# Comparing nanobody variants against a Cupriavidus NUDIX hydrolase

The target is a NUDIX hydrolase from Cupriavidus, possibly a single domain of the full protein. The site centres on a loop of mixed acidic and hydrophobic residues, flanked by side chains from neighbouring strands and a segment near the C-terminus.

Target sequence: MTIVKRSAGLVVMRQFGDQWCCLVLRAYRNWDFPKGQPEPGEELLQAALRETKETGLSVPELPWGEDYRETEPYSKGKVVRLYIALSRQGDVTLPVSAEFGRPEHHEFRWVPLDRAQELLPPRFWPMLGWAQAGGAGAG

Starting nanobody (VHH): EVQLVESGGGLVQPGGSLTLSCAASGFSISTYSLAWYRQAPGKKRELVAYISDEGNTFYMKSVKGRFTISRDNAKNSVYLQMNSLRAEDTAVYYCAAIRLSDPPKYWGQGTLVTVSS

Co-folded model of the target and the binder:
């Protein structure tokens, strides 16, 4: 399969009480991580950080550095690359689209990692497993 | 000059304990998140434990319940208490200060932990 389009995003984690949660965003019926395509000349990690910053979160911490996992190709050759990040903040703002004057995403949630699979499509489940293991294991 | 110096490594039997220390100089740790990493021969460096500036902690699955990270901002130091050590914990251990939006850049020299009978 030829890869046509690669997006980059973050599994953004934050601790609430004793539980680590990840940030998920909903557009219509679809749940997703903060992600987007790189702009010209932009590295994939930079794109992931930029897309996450649009949720109003400060710049996250990257204890796993540039380690990543990618989805299998889907939907005509799309791939999503995900990095893991930690956020000190939980206050998310859904940005208003400059083109349409309304938010692109309708809802956000901080969801326990072991429950995020209930919302996210199967292509992301290996990355949830990776995050649950603390970033350990082979990709 | 920014410096992180790890200490406390050594040879220990399985089931034993060690406390690692990391002393920072040239900057204050008080506003940084800190972490311990380890690297076994022929393997990638991996995150072991993380502590935020507010004291929130994260552990890799294989060490959770056995290792405890802590910080003492007044002493500009971070610690890793390692209990119930196993052979697979053998590695060089490094501390690092976590920067926003960047992979960790300030690494110590490392301290060797060997778990063997």

All structures and outcomes here are computational predictions, untested by experiment. Residues are numbered sequentially along each chain, rather than by an antibody scheme. Each candidate is built on and compared with the current lead, initially the starting nanobody.

## 1. Leu34Met, Glu54Asp and Asp102Ser

With Leu34Met, Glu54Asp and Asp102Ser, the candidate ranks higher than the start and becomes the current lead. Binder positions 34 in CDR1 and 54 in CDR2 have no consistent target contact before or after, while position 102 in CDR3 only grazes target Leu62 in either form. Removing a negative charge near an acidic loop might help, but the contacts do not explain the gain, and no single change can take the credit.

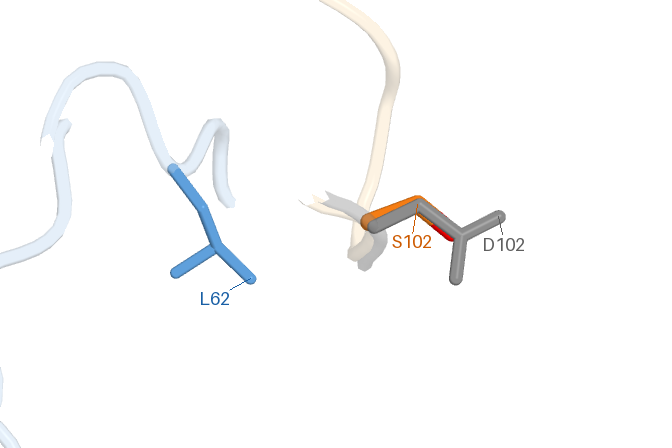
Asp102Ser beside target Leu62, with the old side chain in gray, the new one in orange and the target in blue. Only one of the repeated predictions is pictured each time, with dashes for its possible hydrogen bonds; the text follows the consensus of the predictions, so the two can differ.

## 2. Ser52Glu, Phe58Met and Ser102Met

Combining Ser52Glu, Phe58Met and Ser102Met ranks far lower, and the nanobody cannot be placed reliably. In the current lead, Phe58 of CDR2 rests against target Met13, Trp20, Trp64 and Gly134. The binder's Ser52 and Ser102 merely brush target Arg88 and Leu62, respectively. Taking an aromatic ring out of that hydrophobic patch is a plausible cause, although either serine replacement could contribute.

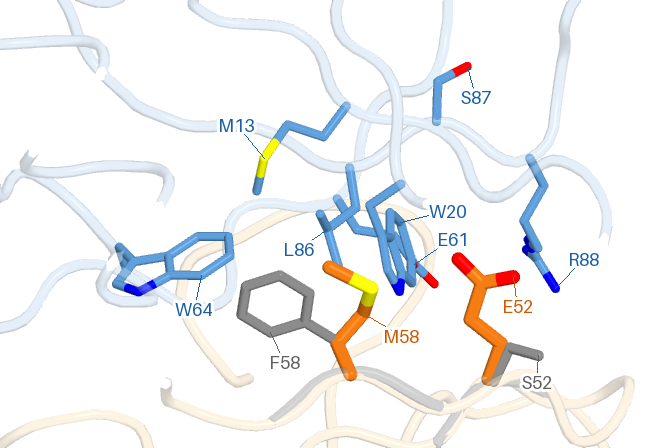
Phe58Met and Ser52Glu overlaid on the earlier pose, near target Met13, Trp20, Trp64 and Arg88.

## 3. Tyr50Lys, Leu100Gln and Ser101Thr

The candidate carrying Tyr50Lys, Leu100Gln and Ser101Thr underperforms badly in silico, with no dependable pose. In the current lead, Tyr50 of CDR2 hydrogen-bonds to target Glu61 and lies against Glu61, Pro63 and Leu86. In CDR3, Leu100 contacts target Val59, and Ser101 pairs its backbone with that of target Pro60. Lysine could complement the glutamate's charge but lacks tyrosine's flat packing surface. Its effect cannot be separated from the CDR3 changes.

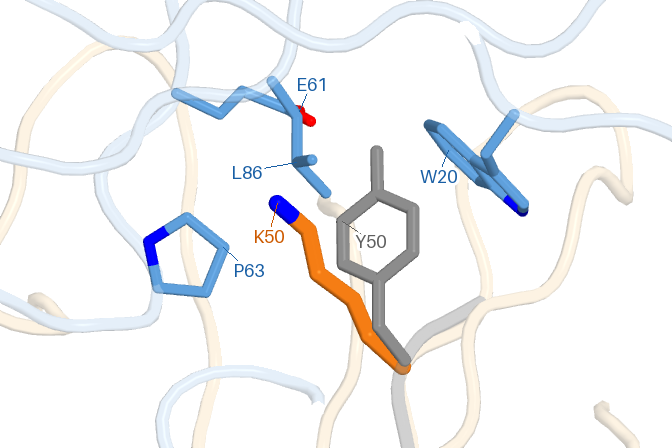
Tyr50Lys superimposed on the earlier pose, with target Trp20, Glu61, Pro63 and Leu86.

## 4. Ser101Asp

Ser101Asp alone drops the design far down the ranking. The aspartate keeps the backbone hydrogen bond to target Pro60 and adds a salt bridge to target Lys53, so the contacts do not account for the fall. Possibly the cost of fitting a larger, charged group here and stripping away its water exceeds what the salt bridge returns.

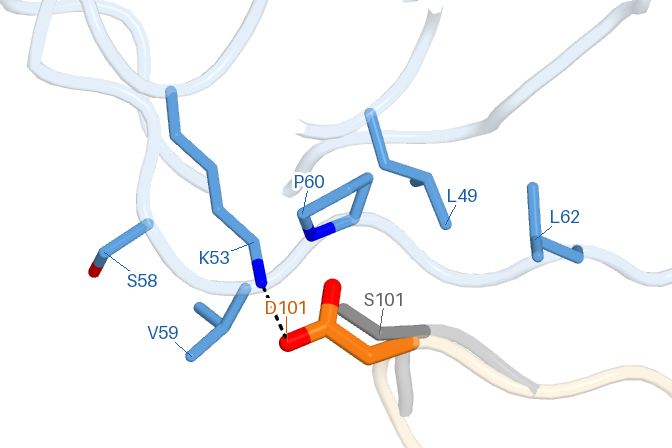
Ser101Asp among target Leu49, Lys53, Val59, Pro60 and Leu62.

## 5. Phe58Tyr

Phe58Tyr ranks far below the current lead. The ring still meets target Met13, Trp20 and Trp64, but trades packing against Gly134 for a hydrogen bond to the backbone of Ala131. In the binder's framework, Glu46 gains contact with target Ala136, while Lys61 loses both its backbone hydrogen bond and its packing with target Ala133. Accommodating the extra hydroxyl probably disturbs the fit against the target's C-terminal segment.

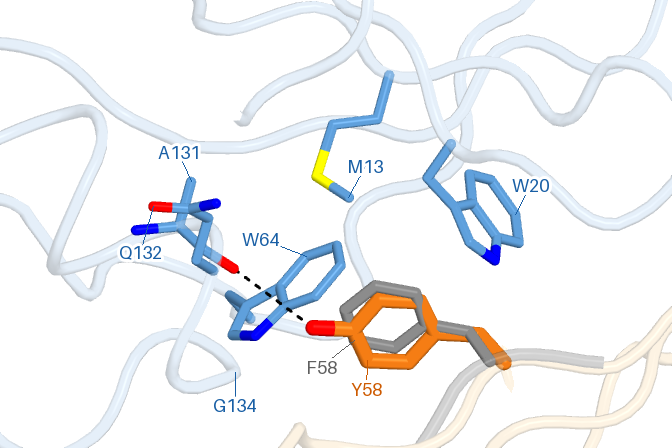
Phe58Tyr with target Met13, Trp20, Trp64, Ala131 and Gly134.

## 6. Lys105Arg

The CDR3 change Lys105Arg underperforms the current lead in silico. Neither side chain makes a lasting contact with the target, and both are positive, so the interface offers no clear explanation.

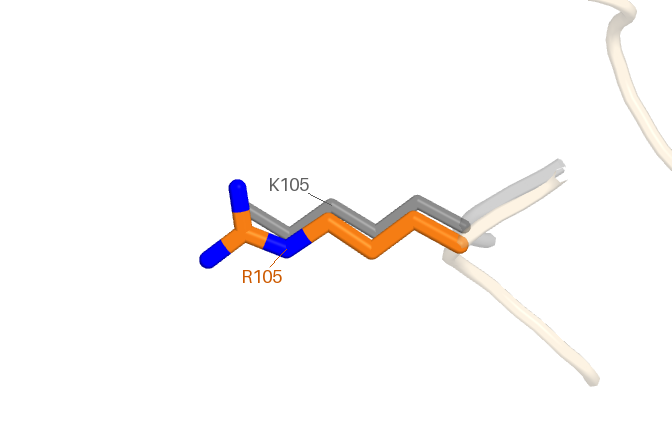
Lys105Arg, with no target residue near enough to be drawn.

## 7. Pro103Thr

With Pro103Thr, the design ranks much lower. This CDR3 proline sits against target Gly65, and threonine reaches both Gly65 and Leu62. Binder Asp54 gains a salt bridge to target Arg88, and binder Ser102 a backbone hydrogen bond to target Leu62. In exchange, binder Lys61 loses its backbone bond to target Ala133, and binder Leu100 comes off target Val59. Proline restricts the backbone, so it may hold CDR3 in a shape that suits the interface as a whole.

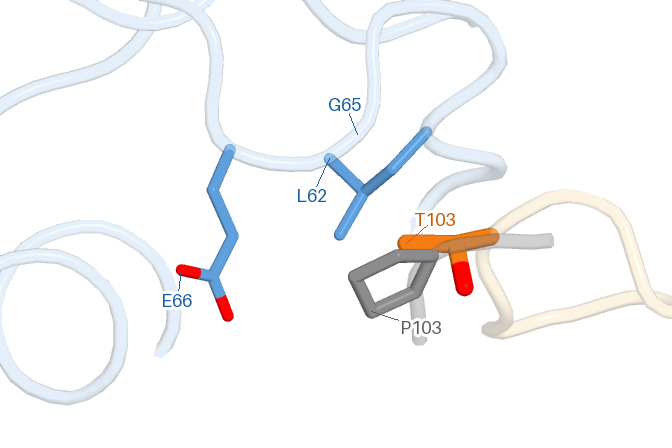
Pro103Thr next to target Leu62, Gly65 and Glu66.

## 8. Ser33Asn

Ser33Asn underperforms by a wide margin in silico and leaves the pose uncertain. In the current lead, this CDR1 serine hydrogen-bonds to target Glu61. Asparagine can also donate hydrogen bonds, but its larger amide probably does not fit where a short hydroxyl meets the carboxylate.

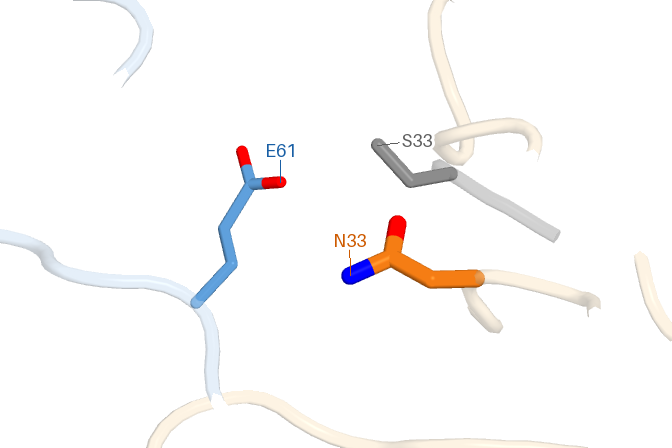
Ser33Asn and target Glu61.

## 9. Asp53Thr, Phe58Tyr and Ile98Leu

Together, Asp53Thr, Phe58Tyr and Ile98Leu rank far lower. At CDR2 position 53, a salt bridge to target Arg88 becomes a hydrogen bond. At CDR3 position 98, leucine keeps contact with target Pro63 but loses Glu61. Binder Tyr58 stays against target Trp20 and Trp64, loses Met13, and hydrogen-bonds to the Gly134 backbone instead of packing there.

Binder Lys61 also loses its hold on target Ala133, as it does with Phe58Tyr alone. The tyrosine could therefore explain the drop, leaving the cost of the other changes unknown.

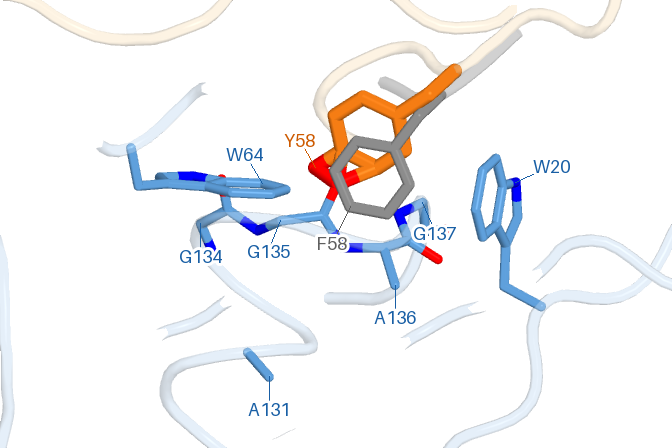
Phe58Tyr near target Trp20, Trp64, Ala131 and Gly134.

## 10. Ser101Gly

Ser101Gly outperforms the current lead in silico and is carried forward. The hydrogen bond to target Pro60 survives, since it joins the two backbones and needs no side chain. With that contact unchanged, the reason has to be inferred: glycine may relieve crowding or allow a more comfortable backbone turn. Either would also fit the poor showing of aspartate here.

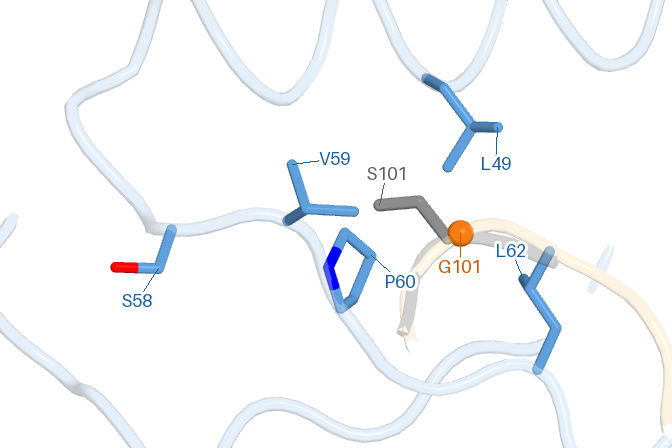
Ser101Gly alongside target Leu49, Val59, Pro60 and Leu62.

## 11. Arg99Glu, Leu100Ala and Pro103Thr

The CDR3 changes Arg99Glu, Leu100Ala and Pro103Thr put this candidate far below the current lead. Binder Arg99 skims target Pro60, Glu61 and Leu62, whereas glutamate skims only Glu61. Alanine at 100 retains contact with target Val59, and threonine at 103 keeps target Gly65 while swapping Glu66 for Leu62. Binder Ser102 gains a backbone bond to target Leu62, and binder Lys44 no longer sits near the like charge of target Arg69.

Pro103Thr is already costly alone, which makes it a likely contributor. Adding an acid beside an acidic loop may compound the loss.

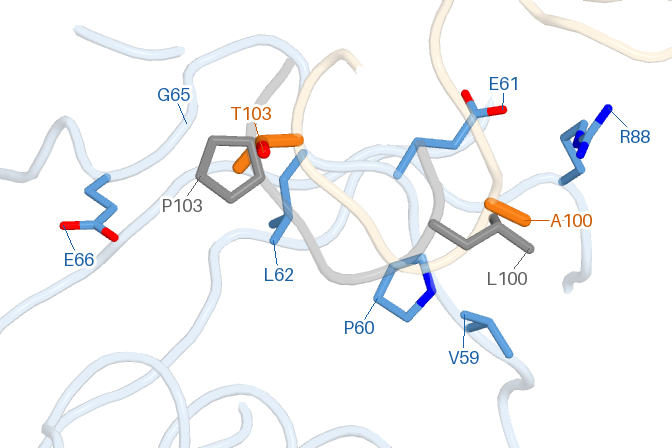
Pro103Thr and Leu100Ala along target Val59, Leu62, Gly65 and Glu66.

## 12. Arg99Lys, Leu100Ser and Pro104Ile

A candidate with Arg99Lys, Leu100Ser and Pro104Ile underperforms sharply in silico. Lysine at 99 loses arginine's glancing contacts, and serine at 100 still meets target Val59. Isoleucine at 104 settles against target Pro63, where proline only brushes Leu62, Pro63 and Gly65. However, the neighbouring binder Pro103 loses its packing with target Gly65. An altered CDR3 shape is a reasonable guess, though none of the changes is tested alone.

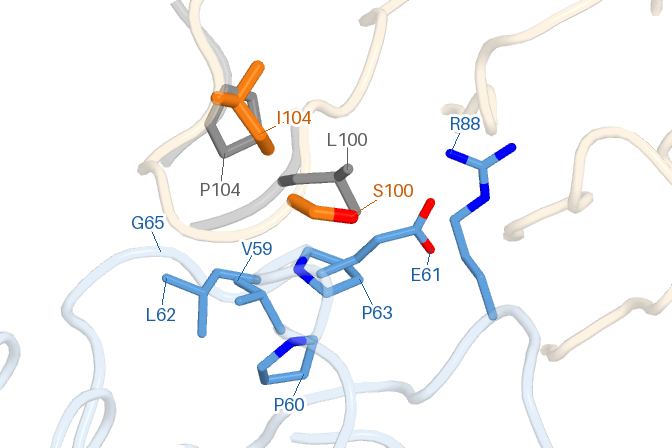
Leu100Ser and Pro104Ile with target Val59, Leu62, Pro63 and Gly65.

## 13. Asn56Tyr, Gly101Gln and Pro103Gly

Introducing Asn56Tyr, Gly101Gln and Pro103Gly gives a much lower rank and a shifted pose. CDR2 position 56 leaves target Gln15 and only grazes Arg88. Glutamine at 101 contacts target Val59 but loses the backbone bond to Pro60. Glycine at 103 gives up packing against target Gly65 and Glu66 for faint contact with Leu62 and Gly65.

Binder Leu47 gains a backbone bond to target Gly134, but the binder loses Lys44's salt bridge to target Asp67, Thr57's hydrogen bond to target Trp20 and Lys61's packing against target Ala133. Bulk at 101 and flexibility at 103 may both unsettle CDR3.

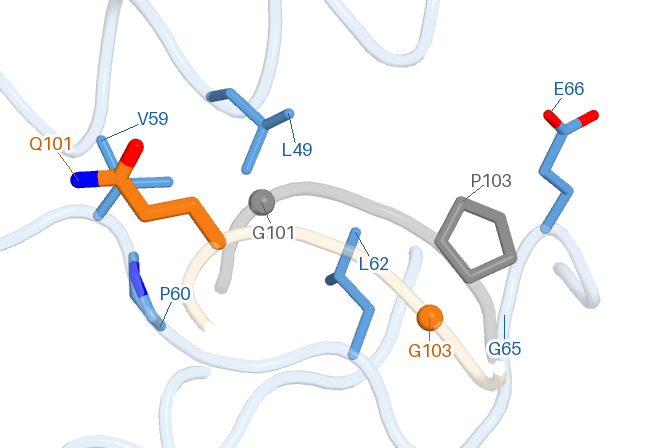
Gly101Gln and Pro103Gly near target Val59, Pro60, Gly65 and Glu66.

## 14. Ser33Arg

Ser33Arg ranks far lower, and no trustworthy pose emerges. In the current lead, the serine hydrogen-bonds to target Glu61 and Arg88. Arginine might attract the glutamate, but it also brings bulk and a positive charge close to Arg88. Since neutral asparagine fares poorly too, limited room is the simplest shared explanation.

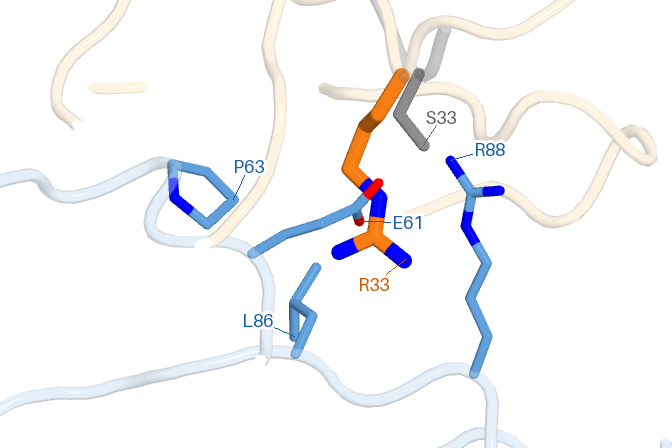
Ser33Arg placed on the earlier pose, with target Glu61, Pro63, Leu86 and Arg88.

## 15. Tyr32Gln, Asn56Ile and Leu100Arg

The combination of Tyr32Gln, Asn56Ile and Leu100Arg ranks higher and becomes the current lead. CDR1 position 32 gives up a marginal contact with target Arg88. Position 56 moves from target Gln15 to Trp20, a natural partner for hydrophobic isoleucine. Binder Arg100 keeps the packing with target Val59, extends it to Pro60 and hydrogen-bonds to the Val59 backbone, despite lying near the positive target Arg88.

Elsewhere, binder Ser52 now rests against target Arg88, and binder Arg99 forms a backbone bond with target Leu62. Binder Thr57 loses its bond to target Trp20, while binder Lys44 loses both its salt bridge to target Asp67 and its proximity to target Arg69. The new packing and backbone bonds plausibly outweigh the losses, but the credit belongs to the set.

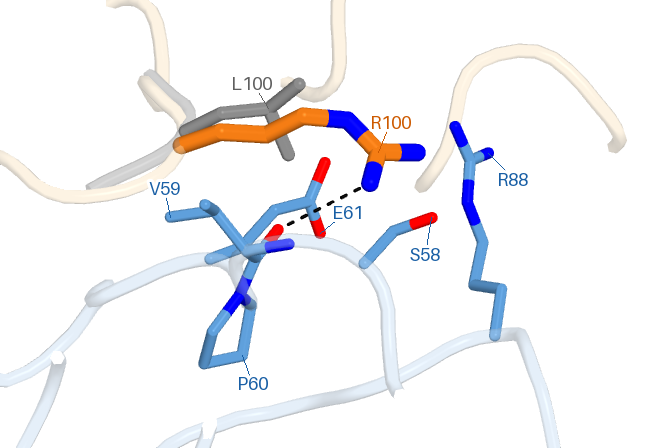
Leu100Arg beside target Val59, Pro60, Glu61 and Arg88.

## 16. Ile56Val

Ile56Val ranks about level with the current lead, which keeps its isoleucine. Valine preserves the contact with target Trp20 and also meets Gln15, suggesting that either branched hydrophobic side chain suits this spot.

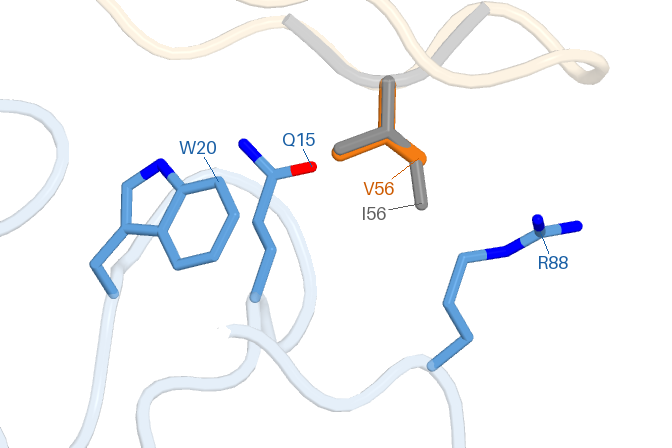
Ile56Val with target Gln15, Trp20 and Arg88.

## The final design

Candidate 15 is the best overall, ranking far above the start with a confidently predicted interface. It carries Tyr32Gln, Leu34Met, Glu54Asp, Asn56Ile, Leu100Arg, Ser101Gly and Asp102Ser.

Final sequence: EVQLVESGGGLVQPGGSLTLSCAASGFSISTQSMAWYRQAPGKKRELVAYISDDGITFYMKSVKGRFTISRDNAKNSVYLQMNSLRAEDTAVYYCAAIRRGSPPKYWGQGTLVTVSS

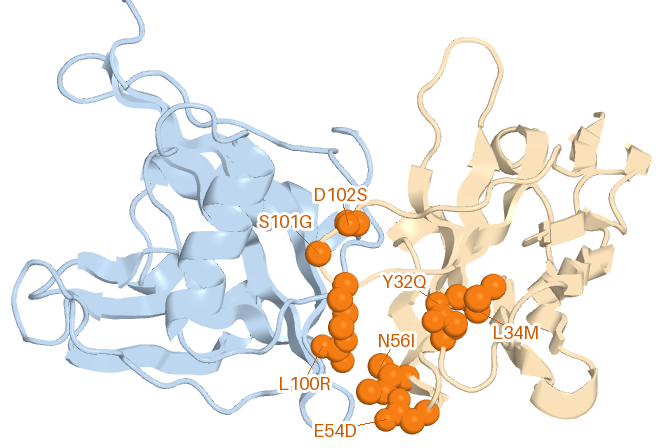
The whole final complex, with the target in pale blue, the binder in pale orange and side chains that differ from the start as orange spheres.

## What this target wants from a binder

Around target Glu61 and Pro63, the predictions favor a small hydrogen-bond donor, serine, at binder position 33. The best design also keeps binder Tyr37, Leu47, Tyr50 and Ile98 packed against this loop, with the tyrosines adding hydrogen bonds, while binder Asp53 and Asp54 pair with target Arg88. The individual importance of these supporting residues is untested.

At the target's Met13, Trp20 and Trp64 patch, the predictions favor phenylalanine at binder position 58, with isoleucine or valine equally acceptable at 56. In CDR3, they favor glycine at 101 and proline at 103, in a loop that hydrogen-bonds to the target backbone. Support for binder Arg100 and Pro104 comes only from grouped changes.

The predictions argue against larger side chains at binder positions 33 and 101, a hydroxyl on the ring at 58, and replacing Pro103. They also caution against judging a change by one new salt bridge or hydrogen bond, since several candidates gain such a contact and still rank far lower.